# Fitting a minibinder to a Streptomyces LysR protein

A phenylalanine sits near the start of a helix on our target, a helix-turn-helix regulatory protein of the LysR family from Streptomyces. Around its ring lie serines, valines and a pair of short strands that carry charged side chains. An 86-residue minibinder is modelled against this mixed surface.

Target sequence: MLKPRHLLTLRTVVRTGSFVVAARELGYTASAISQQISALEKETGLVLFEREAHGVRATAAAHRLVDLSVPALAAMDDLDHEVHQLATGATAGCGWAVSPPPVSGSYHRRCRP

Starting binder: GRKELMARIMEKGEAEFLKYRDAMRDAILEQDPDLTPKVADTLLNDIFNMARKEGRGSEGSVEAFDRLLREAGFDPDKVYEAAEAA

Co-folded model of the target and the binder:
Amino acid sequence: MLKPRHLLTLRTVVRTGSFVVAARELGYTASAISQQISALEKETGLVLFEREAHGVRATAAAHRLVDLSVPALAAMDDLDHEVHQLATGATAGCGWAVSPPPVSGSYHRRCRP
Amino acid sequence: GRKELMARIMEKGEAEFLKYRDAMRDAILEQDPDLTPKVADTLLNDIFNMARKEGRGSEGSVEAFDRLLREAGFDPDKVYEAAEAA
């Protein structure tokens, strides 16, 4: 299964043209970045990067995969946001902290003493 | 020795680096067998270019290459040993 972390790594390497720069931006080692790209290539059967004299060239497949990943990564961002709101609402105490209204009337207590 | 070899590689650039790249790549693959050879080549090339960009002169570039290999998670001494044997 394609992993969102590997797709985020791919996007960063495509944008920066460097495993080292991508590793620095993401807080990983360059070996970890390279392992994630190797795993992604093995899982998909795609060649994602080629060596050049002055850097790393993303293939057409890499660019296409980044484009195809946009909706999936957006959905994961939405999930992270919703989880953060749940955690904030659960710890806010008694107040008028807003959560989305239930669609069909399901409602649970949001106050903690 | 090893320092003289690495300094010459950094001074001369890509043409000299290519003479030793396969040996260095194999040393990296021995340390991390989860990498594919192609990705290991790409990583090593990226580290080499970054070291030359960040270093000040050939000695600074050797220091940067060593640091970047360690930061990437590799033992540079094994990489240099492979280059010397090549």

All structures here are computed, and so is every verdict on whether binding rises, falls or holds steady; nothing is measured.

That phenylalanine is the target's F19. The binder lays its third helix across it, with the preceding loop and the second and fourth helices touching nearby. Every substitution is in the binder, and each variant is compared with the baseline, the best design up to that point.

## V39D and N49D

Predicted affinity is far lower with V39D and N49D, and no reliable bound structure emerges. Both sit in helix 3. The binder's V39 rests against target F19, S34 and S38, while its N49 touches target H54 and hydrogen bonds to the backbone of target A53. Burying a carboxylate beside an aromatic ring is probably costly, and aspartate lacks asparagine's hydrogen bond donor, so either change could be responsible.

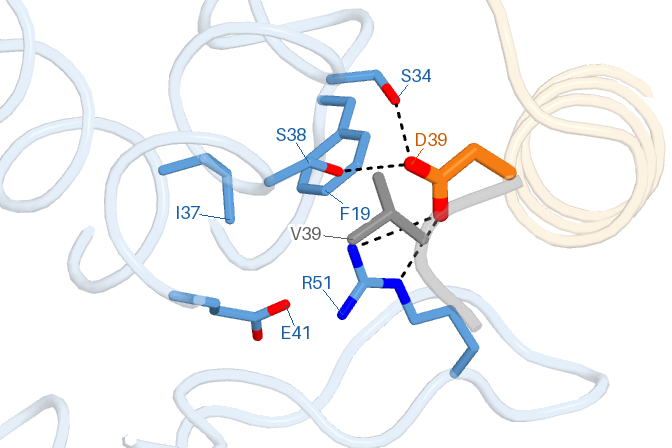
V39D near target F19, S34 and S38, with the old side chain in gray, the new one in orange and target residues in blue. Throughout, dashed lines are the polar contacts of just the one model drawn; the text goes by what most predictions agree on, which may be fewer bonds.

## T42W

T42W is predicted to be very harmful. The binder's T42, in helix 3, nestles against target F19 and V56; with tryptophan there, the binder has no convincing placement. Both neighbors are hydrophobic, so the likely trouble is the size of the indole ring.

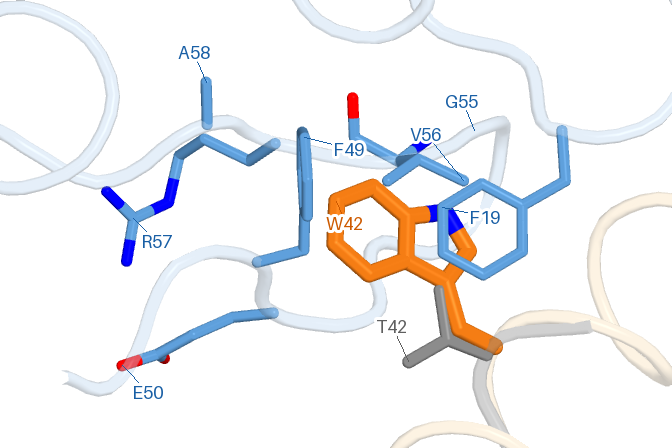
T42W laid onto the baseline pose, among target F19, F49 and V56.

## D41N

D41N is predicted to be harmless, and with no gain the baseline stays. The binder's D41, in helix 3, only grazes target R51, and asparagine makes no lasting contact. The binder's R21 and N45 also lose their contacts with that arginine. The aspartate's charge seems to matter little at this edge.

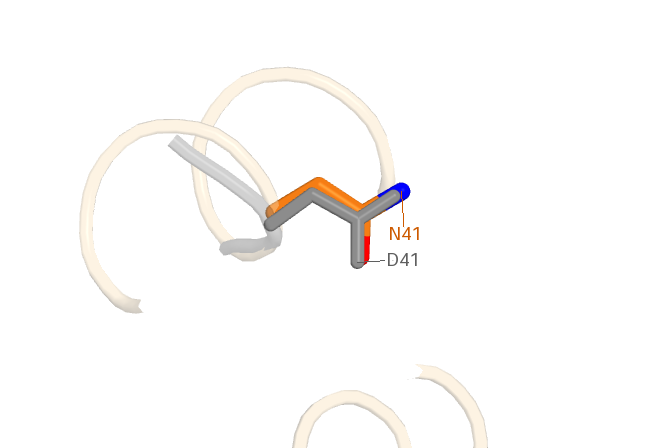
D41N, with no target residue close enough to be drawn.

## L35V and K38V

Together, L35V and K38V make predicted affinity much lower and leave the binding mode uncertain. The binder's L35, in the loop before helix 3, leans on target S34 and Q35. Its K38, in helix 3, forms a salt bridge with target E41, touches target V47 and hydrogen bonds to the backbone of target F49. Valine shortens both side chains and cannot replace lysine's polar bonds, though the two effects cannot be separated.

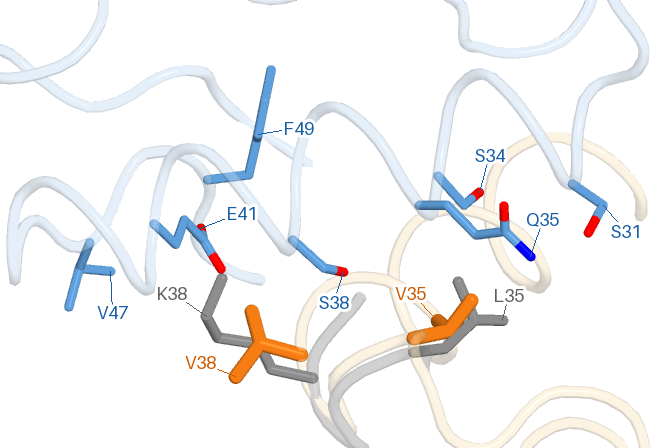
L35V and K38V beside target S34, Q35, E41, V47 and F49.

## L43A and D46G

The helix 3 pair L43A and D46G is predicted to be strongly harmful, with no dependable model of the complex. The binder's L43 covers target F19 and A30. Its D46 hydrogen bonds to target S18 and the backbone of target F19 and V20, capping the free NH groups where that helix begins. The variant strips away both hydrophobic surface and the cap, and glycine may also loosen the binder's helix.

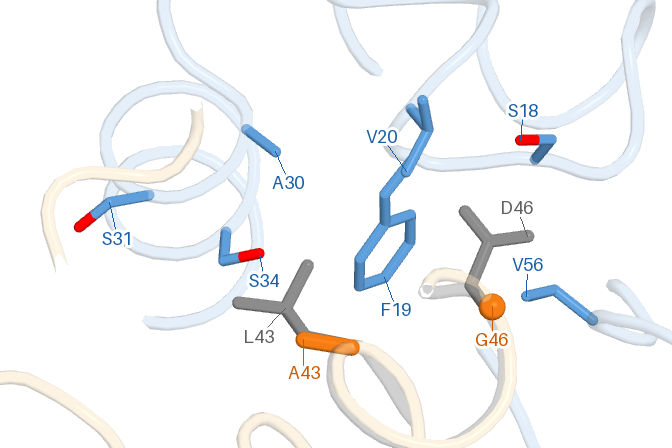
D46G and L43A laid onto the baseline pose, near target S18, F19, V20 and A30.

## N45E

Predicted affinity is essentially unchanged by N45E, which is not carried forward. The binder's N45, in helix 3, lies against target R51 and hydrogen bonds to the backbone of target E52. Glutamate keeps the first contact and loses the bond, without forming a salt bridge to the arginine. That backbone bond appears to be dispensable.

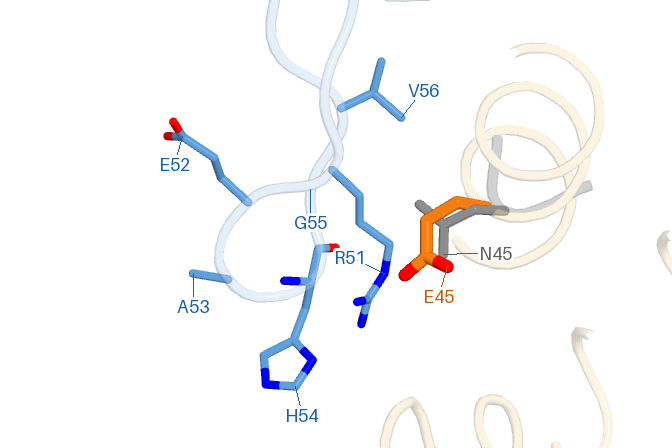
N45E alongside target R51, E52 and A53.

## E71Y and A72V

With E71Y and A72V in helix 4, predicted affinity is far lower and the binder's position becomes doubtful. Its E71 only brushes target R24, T29 and A30, but its A72 comes close enough for a backbone-to-backbone hydrogen bond with target S31. Extra bulk at either position could disturb that close approach.

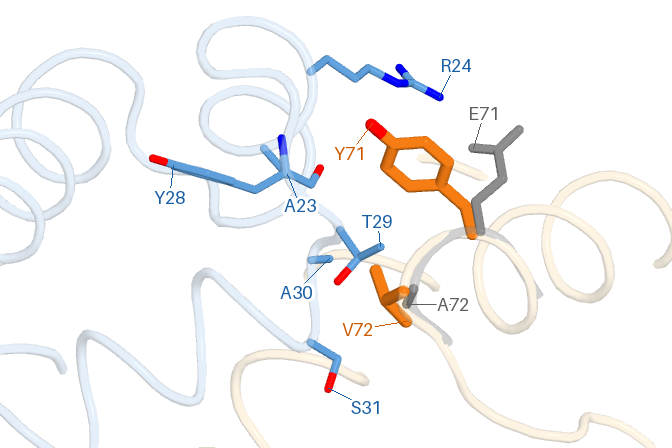
E71Y and A72V laid onto the baseline pose, near target R24, T29, A30 and S31.

## D32G and L43Y

Combining D32G with L43Y is predicted to be harmful, and no trustworthy complex results. The binder's D32, in the loop before helix 3, hydrogen bonds to target S31 and Q35, which a glycine has no side chain to do. Tyrosine at binder position 43 may meanwhile crowd target F19 and A30. Either could explain the decline.

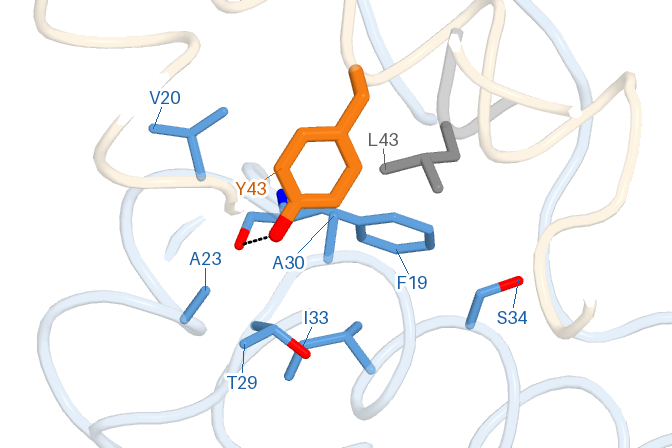
L43Y beside target F19, A30 and S34.

## T42V

Predicted affinity is far higher with T42V, which becomes the baseline. The binder's threonine touches target F19 and V56; valine keeps those neighbors and adds target F49, E50 and R51. The binder's K38 gives up its hydrogen bond to the target F49 backbone.

Valine has nearly the shape of threonine, with a methyl in place of the hydroxyl. Set beside the tryptophan result, this suggests a small hydrophobic pocket, where burying a hydroxyl is costly and a large ring will not fit.

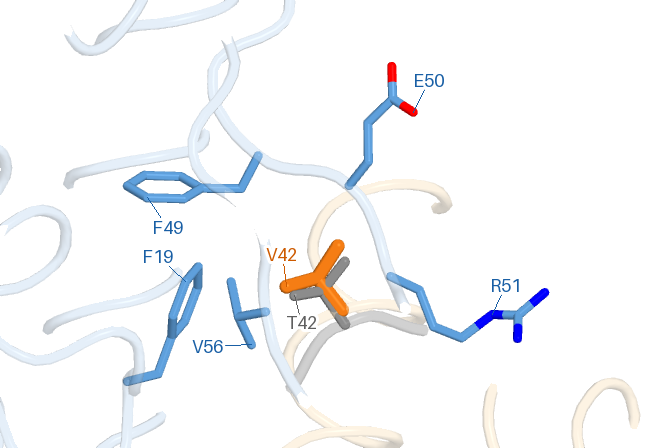
T42V among target F19, F49, E50, R51 and V56.

## E54F and F74Y

E54F with F74Y is predicted to be helpful, and both enter the baseline. The binder's E54, in helix 3, has a salt bridge with target R24, whereas phenylalanine finds no stable partner on the target. In the loop after helix 4, the binder's Y74 rests on target S31 just as F74 does. These contacts do not explain the gain, and neither substitution can claim it alone.

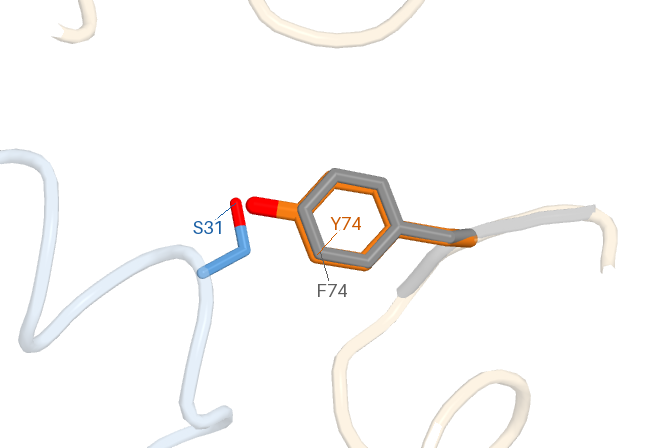
F74Y next to target S31.

## V42D and A72S

Predicted affinity is much lower for V42D with A72S. Aspartate at binder position 42 still touches target F19, but loses the rest of the pocket and brings its charge near that of target E41. The binder's S72 keeps the backbone bond to target S31.

Elsewhere, the binder's K38 regains its bond to the target F49 backbone but leaves target V47, and the binder's E14 and N45 lose contacts with target A53 and E52, respectively. Charge in a hydrophobic pocket is the likelier cause, though the serine is not tested alone.

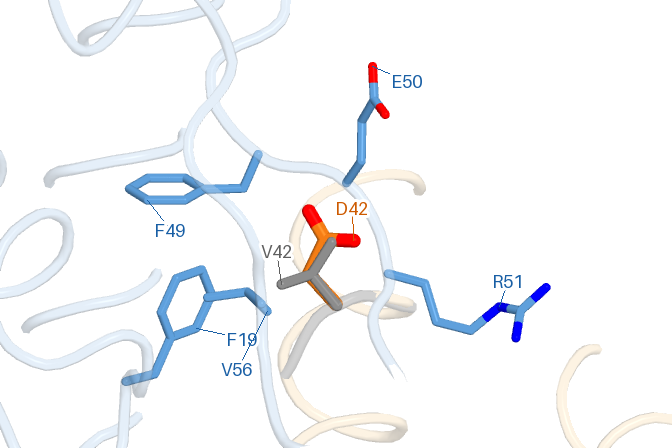
V42D among target F19, F49, R51 and V56.

## D46M and E71Q

D46M and E71Q are predicted to be very harmful together, and the model no longer settles on a bound arrangement. Methionine cannot reproduce the cap that the binder's D46 places on target S18, F19 and V20. In this baseline the binder's E71 has a salt bridge with target R24, which neutral glutamine would forfeit. Both losses may contribute.

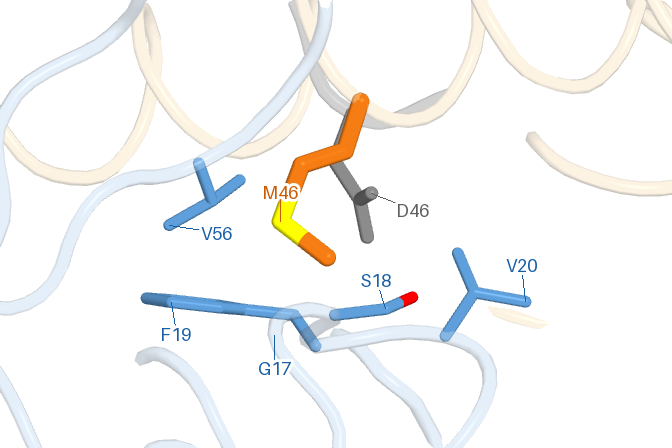
D46M laid onto the baseline pose, by target S18, F19 and V20.

## E14N and F54E

With E14N and F54E, predicted affinity is higher, and this variant becomes the baseline. The binder's N14, in helix 2, touches target A53 as the glutamate does. F54E restores the binder's original residue and its salt bridge with target R24. That charge pairing is a plausible source of the gain, but dropping the charge at position 14 may also help.

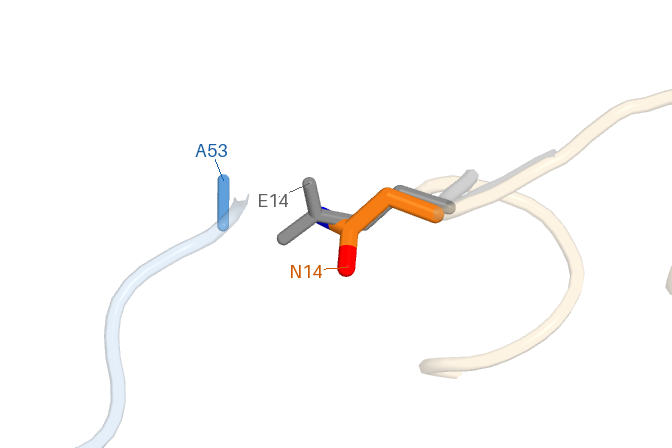
E14N next to target A53.

## L68R and A72E

The helix 4 substitutions L68R and A72E are predicted to be severely harmful, leaving no credible docked structure. The binder's L68 makes only glancing contact with target V20 and R24, so arginine would bring like charges together. Glutamate at binder position 72 adds length and charge where the backbone meets target S31. Either might push the helix away.

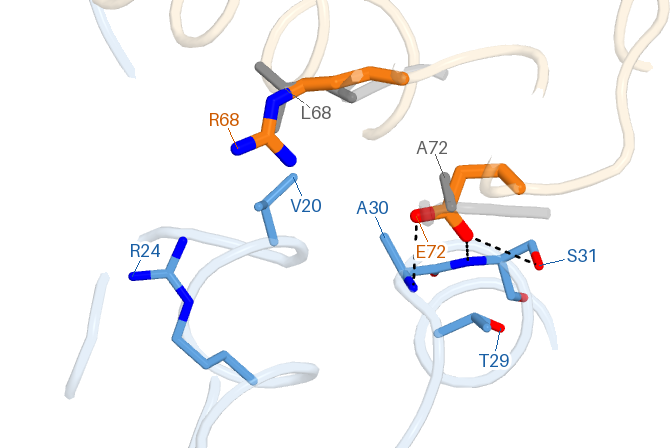
A72E and L68R near target V20, R24, A30 and S31.

## L43Y

On its own, L43Y makes predicted affinity far lower, and the binder cannot be placed with confidence. Its L43 sits against target F19 in this baseline. Since the earlier pair containing alanine also fares badly, the position seems to suit a medium aliphatic side chain, with tyrosine probably too bulky or too polar.

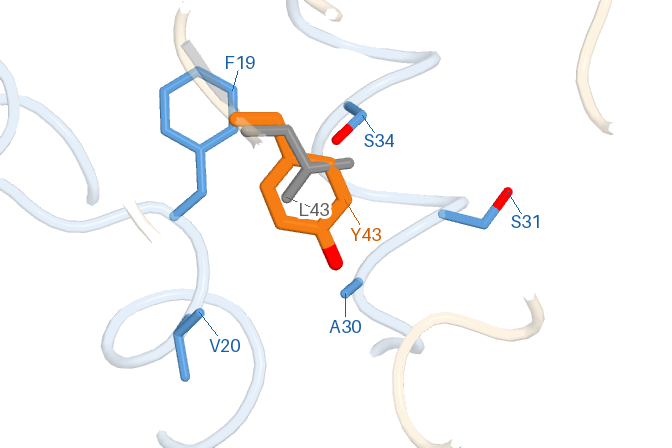
L43Y near target F19, V20, A30 and S34.

## V39R

V39R is predicted to be highly harmful, and the modelled interface becomes unreliable. The binder's V39 fits between target F19, S34 and S38. Target E41 is nearby, but any attraction to it apparently cannot offset forcing a long, charged side chain into a space suited to valine.

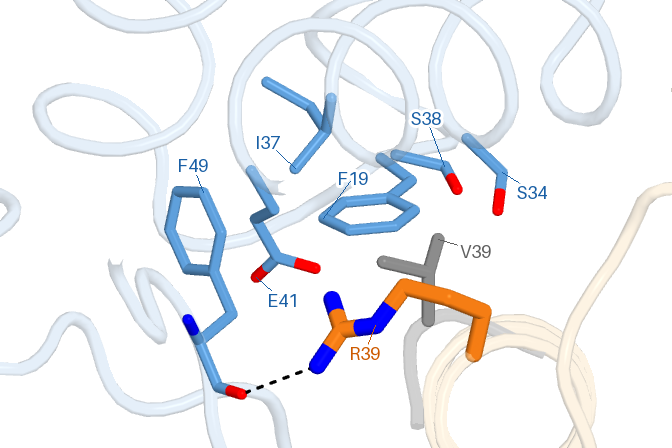
V39R among target F19, S34, S38 and E41.

## K38Y and V39S

Predicted affinity is far lower with K38Y and V39S, and there is no well-defined complex. The binder's K38, which now only rests on target V47, becomes a rigid ring, while serine offers target F19 less hydrophobic surface than valine. The blame cannot be divided, but the result fits the other polar replacements at binder position 39.

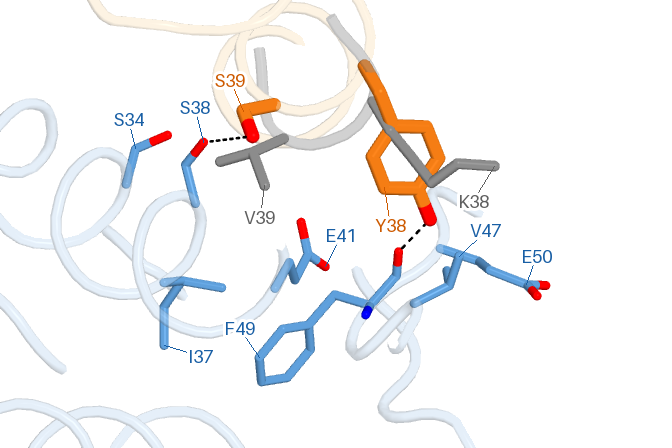
V39S and K38Y near target S34, S38, E41 and V47.

## D46L and Y74T

Pairing D46L with Y74T is predicted to be very harmful, with the binder's placement unresolved. Leucine at binder position 46 is close to aspartate in size but cannot accept hydrogen bonds from target S18 or the neighboring backbone. Threonine at binder position 74 removes the ring that lies on target S31, which may add to the damage.

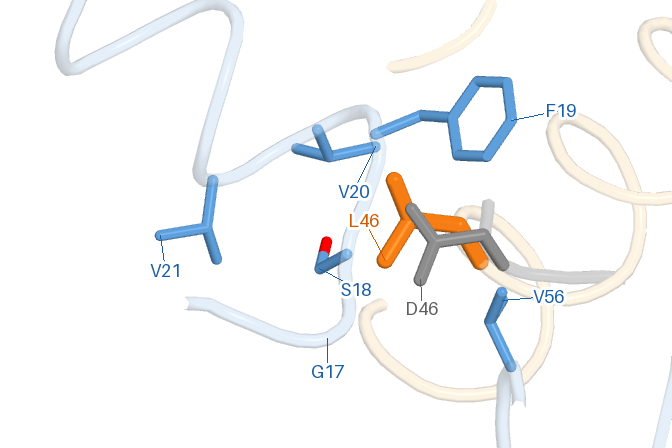
D46L laid onto the baseline pose, beside target S18, F19, V20 and V56.

## D46I

D46I alone leaves predicted affinity far lower and gives no persuasive binding mode. Isoleucine might seem a good match for target F19, V20 and V56, but the binder's aspartate satisfies backbone NH groups that a hydrocarbon would bury unpaired. Loss of this cap would also fit the results for the pairs containing glycine, methionine and leucine.

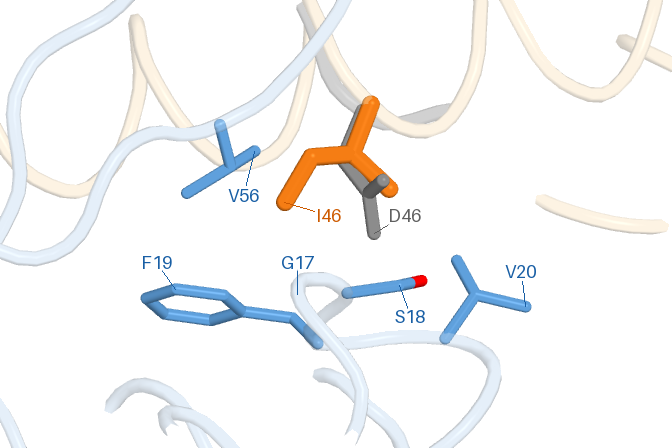
D46I laid onto the baseline pose, by target S18, F19, V20 and V56.

## What this target wants from a binder

The best design carries E14N, T42V and F74Y, with position 54 back to glutamate. Its interface is modelled with confidence, and its predicted affinity is far higher than the starting binder's. Of these substitutions, only T42V is tested alone.

Final binder: GRKELMARIMEKGNAEFLKYRDAMRDAILEQDPDLTPKVADVLLNDIFNMARKEGRGSEGSVEAFDRLLREAGYDPDKVYEAAEAA

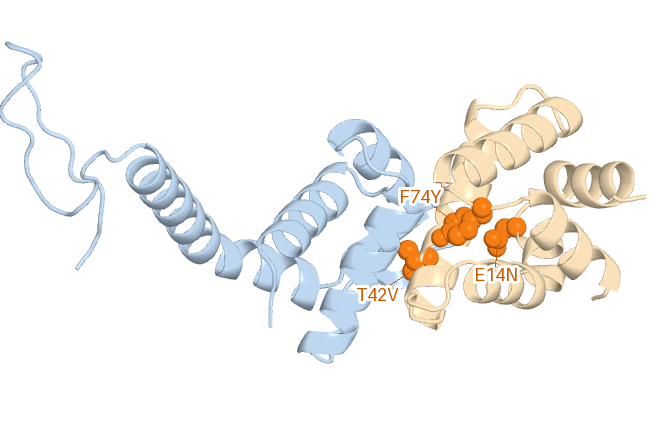
The final complex, with the target in pale blue, the binder in pale orange and side chains that differ from the start as orange spheres.

The predictions favor a binder whose third helix surrounds target F19 with modest aliphatic side chains: valine at binder positions 39 and 42, and leucine at 43. Next to that patch they favor aspartate at binder position 46, capping the target helix at S18, F19 and V20.

Support for the rim is less direct, because it comes from paired substitutions. The best design keeps the binder's D32 and L35 against target Q35, K38 on target V47 and N49 against target A53 and H54. It also has acidic residues facing target R24, and a small A72 and an aromatic Y74 beside target S31. Binder positions 41 and 45 tolerate the polar swaps tried.

The predictions argue against large rings at binder positions 42 and 43, charge in the patch around target F19, and trading the capping aspartate for a hydrophobic residue, however greasy its neighbors look.